Client: The target is a pyridoxamine 5'-phosphate oxidase N-terminal domain-containing protein from Chloroflexota.

Target sequence: MKFQEIGNPTYIALETFRKSGEGVVTPVWVTAENGKLYVWTLANSGKAKRIRNNGRVRIAISDARGNPKSEWVEARARVLSDPAEDQKQRERLAKKYGWQFHLFNLMGRFSRNQADHVVLEITEA

Starting antibody Fv: VH: EVQLVESGGGLVQPGGSLRLSCAASGFTFSYYMTHWVRQAPGKGLEWVASIFQNGRFTSYADSVKGRFTISADTSKNTAYLQMNSLRAEDTAVYYCAREELEFGDSFIPVPGFQYWGQGTLVTVSS VL: DIQMTQSPSSLSASVGDRVTITCRASQSVGDYFAWYQQKPGKAPKLLIYSADTLASGVPSRFSGSRSGTDFTLTISSLQPEDFATYYCQQDDVDGIWTFGQGTKVEIK

A model of the two together, with the target as the first chain:
Amino acid sequence: MKFQEIGNPTYIALETFRKSGEGVVTPVWVTAENGKLYVWTLANSGKAKRIRNNGRVRIAISDARGNPKSEWVEARARVLSDPAEDQKQRERLAKKYGWQFHLFNLMGRFSRNQADHVVLEITEA
Amino acid sequence: EVQLVESGGGLVQPGGSLRLSCAASGFTFSYYMTHWVRQAPGKGLEWVASIFQNGRFTSYADSVKGRFTISADTSKNTAYLQMNSLRAEDTAVYYCAREELEFGDSFIPVPGFQYWGQGTLVTVSS
Amino acid sequence: DIQMTQSPSSLSASVGDRVTITCRASQSVGDYFAWYQQKPGKAPKLLIYSADTLASGVPSRFSGSRSGTDFTLTISSLQPEDFATYYCQQDDVDGIWTFGQGTKVEIK
């Protein structure tokens, strides 16, 4: 399966890797633009930490629980901390996920006032 | 052991008002939506209104907008539906339903209306 | 307004039959779609959410699928306890929930 065949699904399963080489799979919301995929996540999340250390990832289309519905695709990820990219992703998420993103954003403001978000940019390997 | 119990239904004349309550017990999750869904006798399900916890998000079906108000008091584990200007077509069994949400780092899995009460009958008749 | 057209409105089947119920949304829909079962005098019960994910405790003979705006509930081998009315449900991005009109599954 090729990277571009992922498209713009509801969820992807994102596998990131520990220093040991052990993979950790999590379901994520995703947006697509210009042949790239973007994940908006907590700056201190495990997936953000792992990607900062090792940009290798695997992705698959998935259900809401992270069970893959497609073959896995090898990819590269990097962490973007640019406020302009963060704002762009919030706008895309609002359009794609509507009220679900609204609730997520509200909870982020009230529940975890200690943590910012970052953008994971995912590209073909 | 999770339970939702509706109350406040009854007979009311057109133009009257009723307040329904949905008391929740046994729940352990911190984040949830409460929904009101009604079913007229012999008819299908119709969504009425929804609220996120204490009301930071609310939504209404067009058929009830401006007449019904959903609210909640999380300290009492209770949601309410204030129904004003009632009409004959509002006659139905009113269910409350609950959607428990777990917020991940980068998504919400939206699990549907997982829990339902047994309903309370509202009859609007002259 | 998203309209949900559920088909058929009723069907008769025997224990062991494969049953298929479809629901079509009138326009491109958000990412949330569910199926519910309701028996007479009882509250609805969630079967499927996110179009194809089984709810907790739901038997594996139930499955859901999506193709564009078409959604399908399948019961692979109908059991006596499956005679009920089934409803599809969709929300849109503005937080408006819509149910289909229901499909009654009856004993043949």

Consultant: Every structure and every effect on binding here is a computed prediction, not a measurement.

Client: Numbering each chain sequentially, with H: for heavy, L: for light and no prefix for the target, what do H:P109V and L:V93T do?

Consultant: The modelled interaction gets stronger, and this mutant becomes the template. In CDR-H3, the proline only grazes Y11 and A64, whereas valine rests against A64. Its neighbour H:I108 gains a backbone hydrogen bond to Y11. In CDR-L3, threonine gives up valine's contact with G98 but keeps the backbone hydrogen bond with W99. A better-seated CDR-H3 may be the reason, though the mutations are not tested apart.

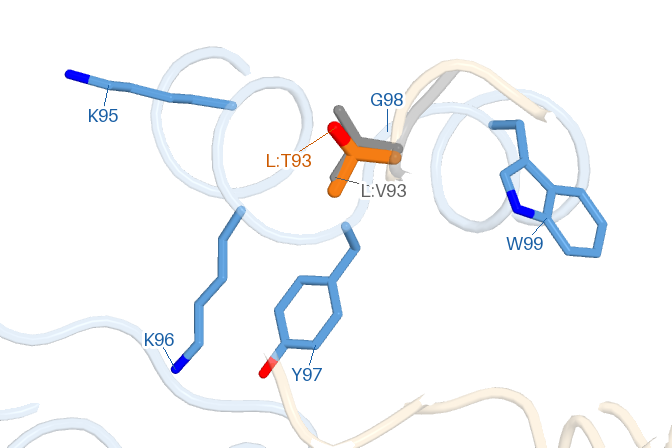
L:V93T beside K96, Y97, G98 and W99, with the old side chain gray, the new one orange and target residues blue. These views use one predicted model apiece and draw its polar contacts as dashes; the text goes by what most predictions agree on, which may be fewer bonds.

Client: What about H:E102W, H:S106M and L:G95F?

Consultant: That is a predicted loss, so the template stays. All make new contacts: tryptophan with A64 and R65, phenylalanine with W99, and methionine with W40, T41, L42 and their neighbours. However, H:S106 loses its hydrogen bonds to W29, W40 and T41, and the bond from H:I108 to Y11 disappears. Added bulk apparently fails to repay those polar contacts.

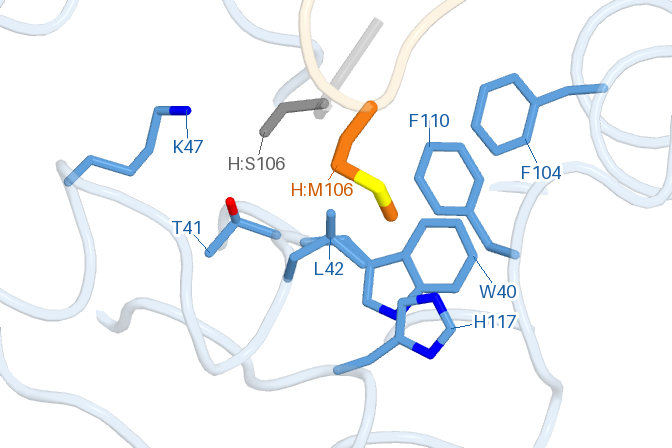
H:S106M among W40, T41, L42, F104, F110 and H117.

Client: And H:Y31F with L:Y32T?

Consultant: Predicted binding is essentially unchanged, and neither is kept. Phenylalanine lies against M107 just as tyrosine does, so that hydroxyl seems dispensable. In CDR-L1, L:Y32 hydrogen-bonds to Y11, W29 and Q100, while threonine hardly reaches Q100. The contacts don't explain why losing so much costs so little.

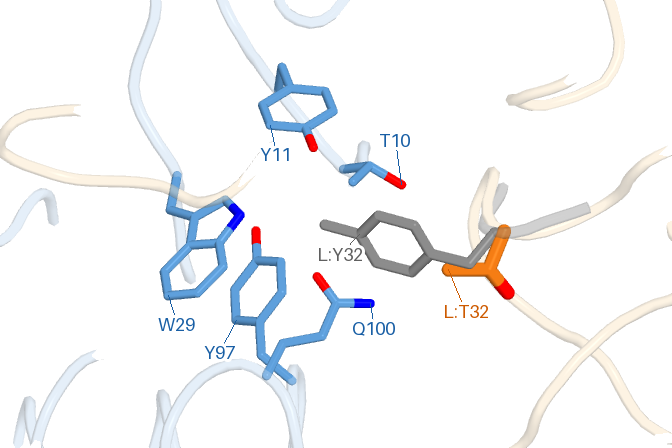
L:Y32T near T10, Y11, W29 and Q100.

Client: How do L:G30L and L:Y32D fare?

Consultant: This mutant is a better predicted binder and takes over as the template. Glycine only brushes T10, but leucine reaches K96 and Y97, where it can cover the lysine's hydrocarbon stem and the aromatic ring. Aspartate keeps the hydrogen bond to Q100 while dropping tyrosine's other contacts. The new hydrophobic patch plausibly helps, but the credit belongs to the pair.

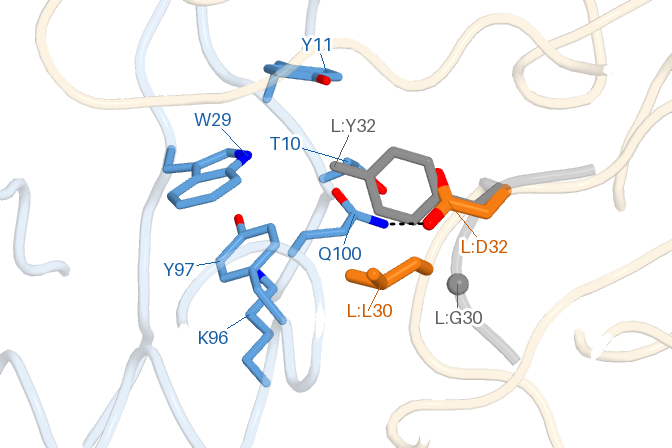
L:Y32D and L:G30L with T10, K96, Y97 and Q100.

Client: What happens with H:G104L and L:G95P?

Consultant: The modelled interaction holds level, so the template stands. Leucine in CDR-H3 merely skims R65 and F104, finding little to bury itself against. Proline settles against W99, and L:D92 regains a backbone hydrogen bond to that residue, without any net benefit.

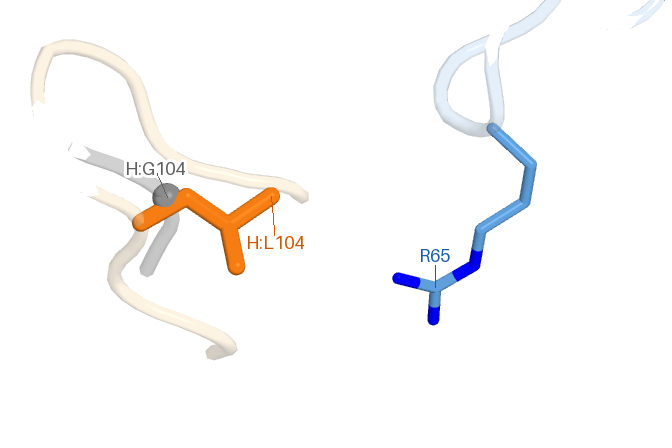
H:G104L near R65.

Client: And H:V110L with L:D52L?

Consultant: The result is a predicted loss, and both are dropped. H:L110 touches W99 and Q100, as valine does. In CDR-L2, leucine still lies against K69 but cannot replace aspartate's salt bridge. L:D31 pairs with K69 instead and loses its hydrogen bond to T10. Removing the lysine's original partner may be the cost, though the larger residue at H:110 could contribute.

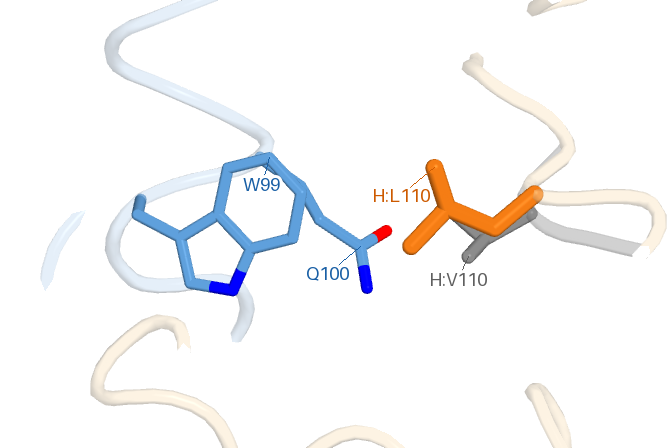
H:V110L against W99 and Q100.

Client: What do H:F52H and H:S106G give?

Consultant: A much poorer predicted binder, which is set aside. It has no reliable docked arrangement, so its contacts can't be read. In the template, H:F52 in CDR-H2 covers L103 and M107, a greasy helical surface less suited to polar histidine. H:S106 makes only light contacts there, but glycine could loosen CDR-H3. Either explanation is conjecture.

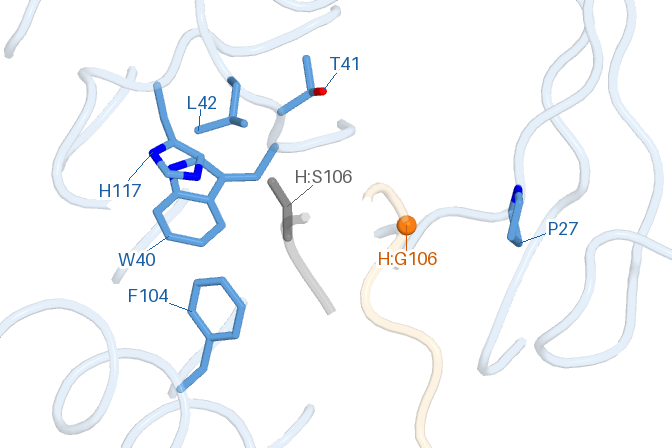
H:S106G, laid onto the template's pose, near W40, T41, F104 and H117.

Client: How about H:D105E, H:V110P and L:D94S?

Consultant: There is no real predicted change, and the template is retained. The longer glutamate reaches L42 and forms a salt bridge with K47, which aspartate lacks in this template. Proline preserves the contacts with W99 and Q100, and L:94 stays at the fringe of W99. Even a new salt bridge need not improve the whole.

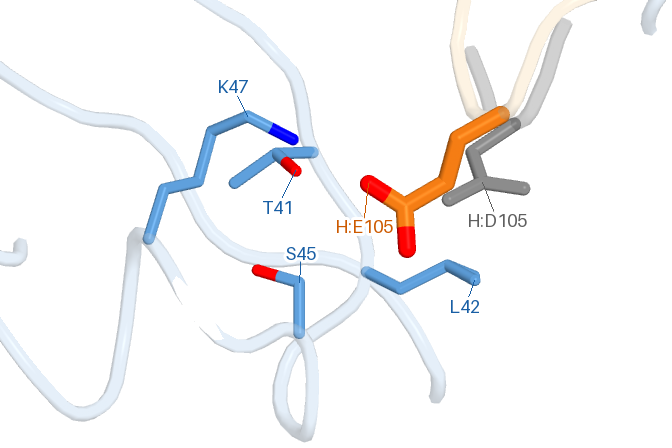
H:D105E beside L42, S45 and K47.

Client: And H:F57Y, H:D105R and H:F107K?

Consultant: The modelled interaction gets weaker, so none carries forward. Tyrosine extends the contact at H:57 from W99 to H102 and L103. Arginine finds no firm partner and brings positive charge toward K47. Lysine still meets Y11, P27 and W29, but puts a charge among rings that suit phenylalanine. Either new charge could be responsible.

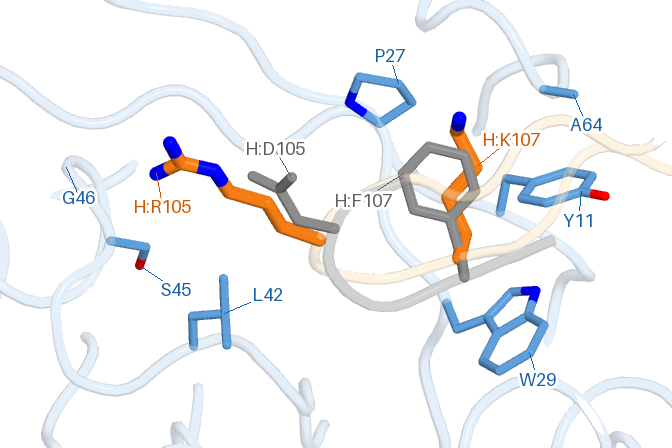
H:F107K and H:D105R with Y11, P27, W29, L42 and S45.

Client: What about H:M33A with H:V110N?

Consultant: It comes out as a predicted draw, leaving the template in place. Alanine gives up only a glancing touch on W99, and asparagine keeps W99 while losing Q100. H:F52 shifts from M107 toward W99, and H:F57 picks up H102, which may compensate.

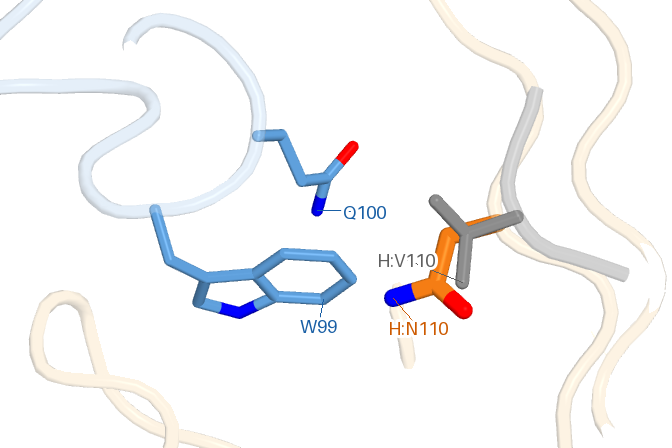
H:V110N near W99 and Q100.

Client: What comes of H:V110P, L:F33L and L:G95M?

Consultant: A predicted gain, making this the new template. Methionine lies against W99, which glycine scarcely reaches. Proline keeps W99 and Q100, and L:33 has no lasting target contact either way. H:F57 also spreads onto H102, L103 and L106. H:V110P appears earlier in a neutral mutant, and other residues at L:95 reach W99 without a gain, so the benefit may depend on the combination.

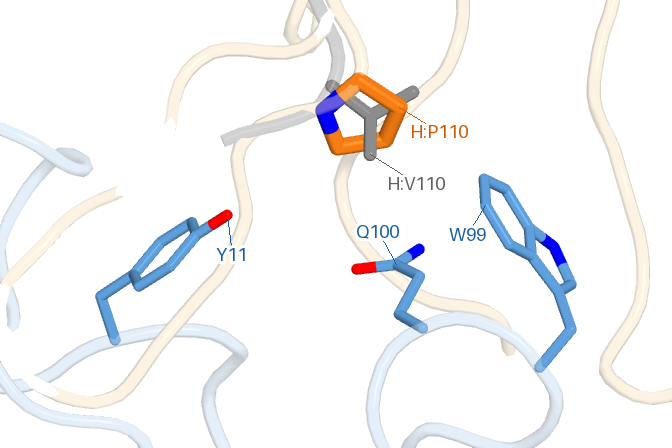
H:V110P with Y11, W99 and Q100.

Client: And H:I108M with L:M95L?

Consultant: This is a poorer predicted binder, and the template stays. Leucine maintains the W99 contact. H:M108 keeps the backbone bond to Y11 but trades F104 for W29 and W99. Nearby, H:D105 loses the K47 salt bridge it has in this template, and H:S106 loses W40 and H117. Branched isoleucine may hold the loop in place better than flexible methionine.

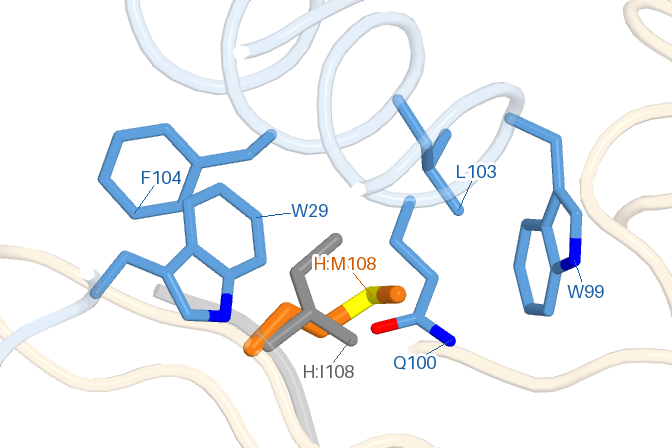
H:I108M among W29, W99, Q100, L103 and F104.

Client: How do H:G104Y and H:I108N turn out?

Consultant: They bring a predicted loss and are discarded. Tyrosine, like glycine, hardly meets F104. Asparagine hydrogen-bonds to the Q100 backbone but abandons L103, F104 and the bond to Y11, and the K47 salt bridge goes too. New light-chain polar contacts don't make up the difference. This again suggests that isoleucine fits the hydrophobic site, although neither replacement is tested alone.

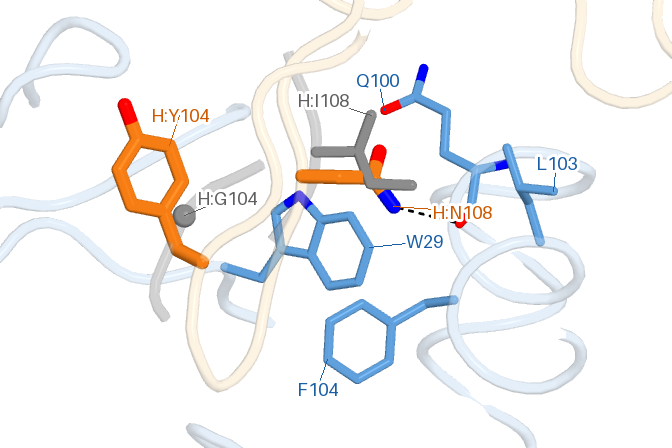
H:I108N and H:G104Y with W29, Q100, L103 and F104.

Client: What about H:Y31E, L:L30D and L:D52I?

Consultant: The modelled interaction gets far weaker, so the template holds. Glutamate largely lets go of M107, and aspartate withdraws from T10, K96 and Y97, forming no salt bridge despite the nearby lysine. Isoleucine touches D63 and K69 but forfeits the charge pair. The mutant seems to put charge where hydrophobic contact is useful while removing it where it has a partner.

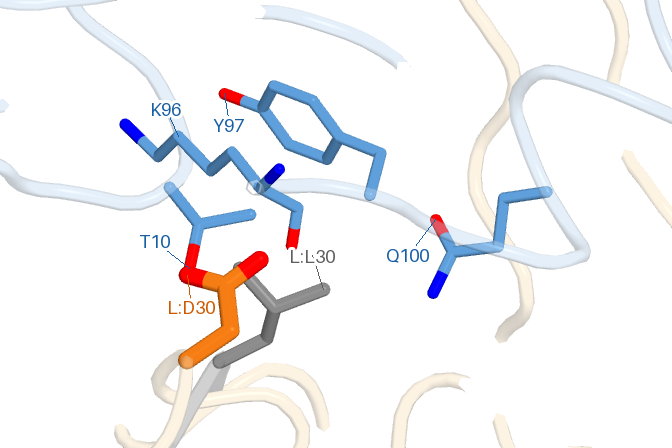
L:L30D near T10, K96 and Y97.

Client: And H:L101T with H:D105T?

Consultant: That is a large predicted loss, and neither is adopted. H:T101 no longer reaches W99, while H:T105 touches L42 but cannot form a salt bridge with K47. H:F103 also slips off F104, and H:S106 off W40. Losing a hydrophobic contact and a charge pair together may unsettle much of CDR-H3.

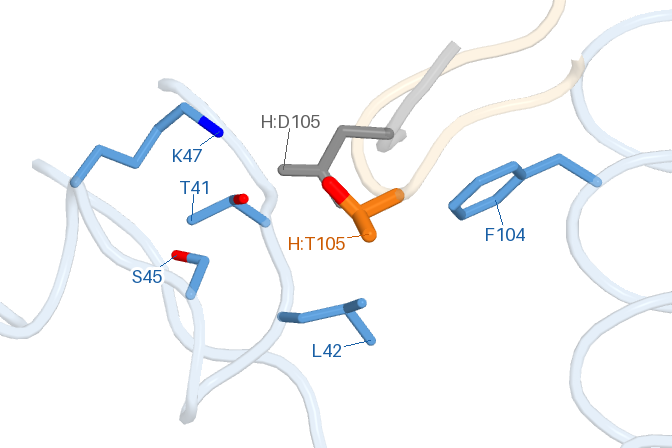
H:D105T beside T41, L42, K47 and F104.

Client: Which design is best overall?

Consultant: The current template, a far better predicted binder than the start, with a confidently modelled interface. It carries H:P109V, H:V110P, L:G30L, L:Y32D, L:F33L, L:V93T and L:G95M.

Its sequence: VH: EVQLVESGGGLVQPGGSLRLSCAASGFTFSYYMTHWVRQAPGKGLEWVASIFQNGRFTSYADSVKGRFTISADTSKNTAYLQMNSLRAEDTAVYYCAREELEFGDSFIVPPGFQYWGQGTLVTVSS VL: DIQMTQSPSSLSASVGDRVTITCRASQSVLDDLAWYQQKPGKAPKLLIYSADTLASGVPSRFSGSRSGTDFTLTISSLQPEDFATYYCQQDDTDMIWTFGQGTKVEIK

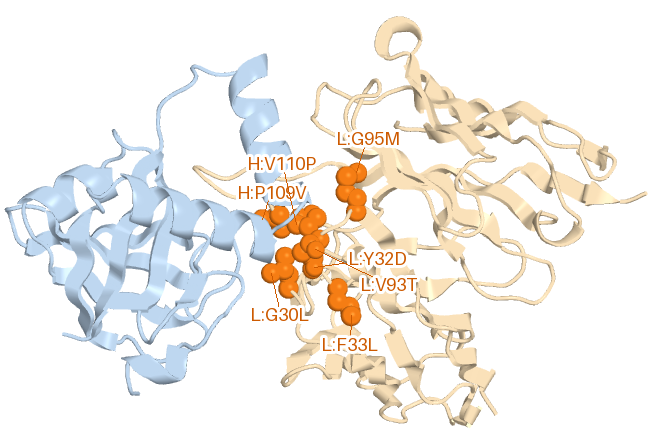
The whole final complex, with the target pale blue, the binder pale orange and side chains that differ from the start as orange spheres.

Client: So what does this target want from a binder?

Consultant: The predictions favor hydrophobic cover for the helical surface from W99 to M107. H:L101, H:P110, L:M95 and L:W97 surround W99, with hydrogen bonds from L:D91 and the L:T93 backbone. Aromatics at H:31, H:52, H:57 and H:103 cover the rest, and isoleucine at H:108 fits against L103 and F104. Beside that core, they favor phenylalanine at H:107 against Y11, P27 and W29, valine at H:109 against A64, and leucine at L:30 against K96 and Y97.

Polar positions do best with matched partners: acids at H:105 for K47, L:52 for K69 and H:102 for R65, and a small hydrogen-bonding serine at H:106. Since mutations always come in groups, each preference is an inference. On that footing, avoid charges on the hydrophobic patches, removal of the paired acids, and bulk that adds contact at the expense of CDR-H3's hydrogen bonds.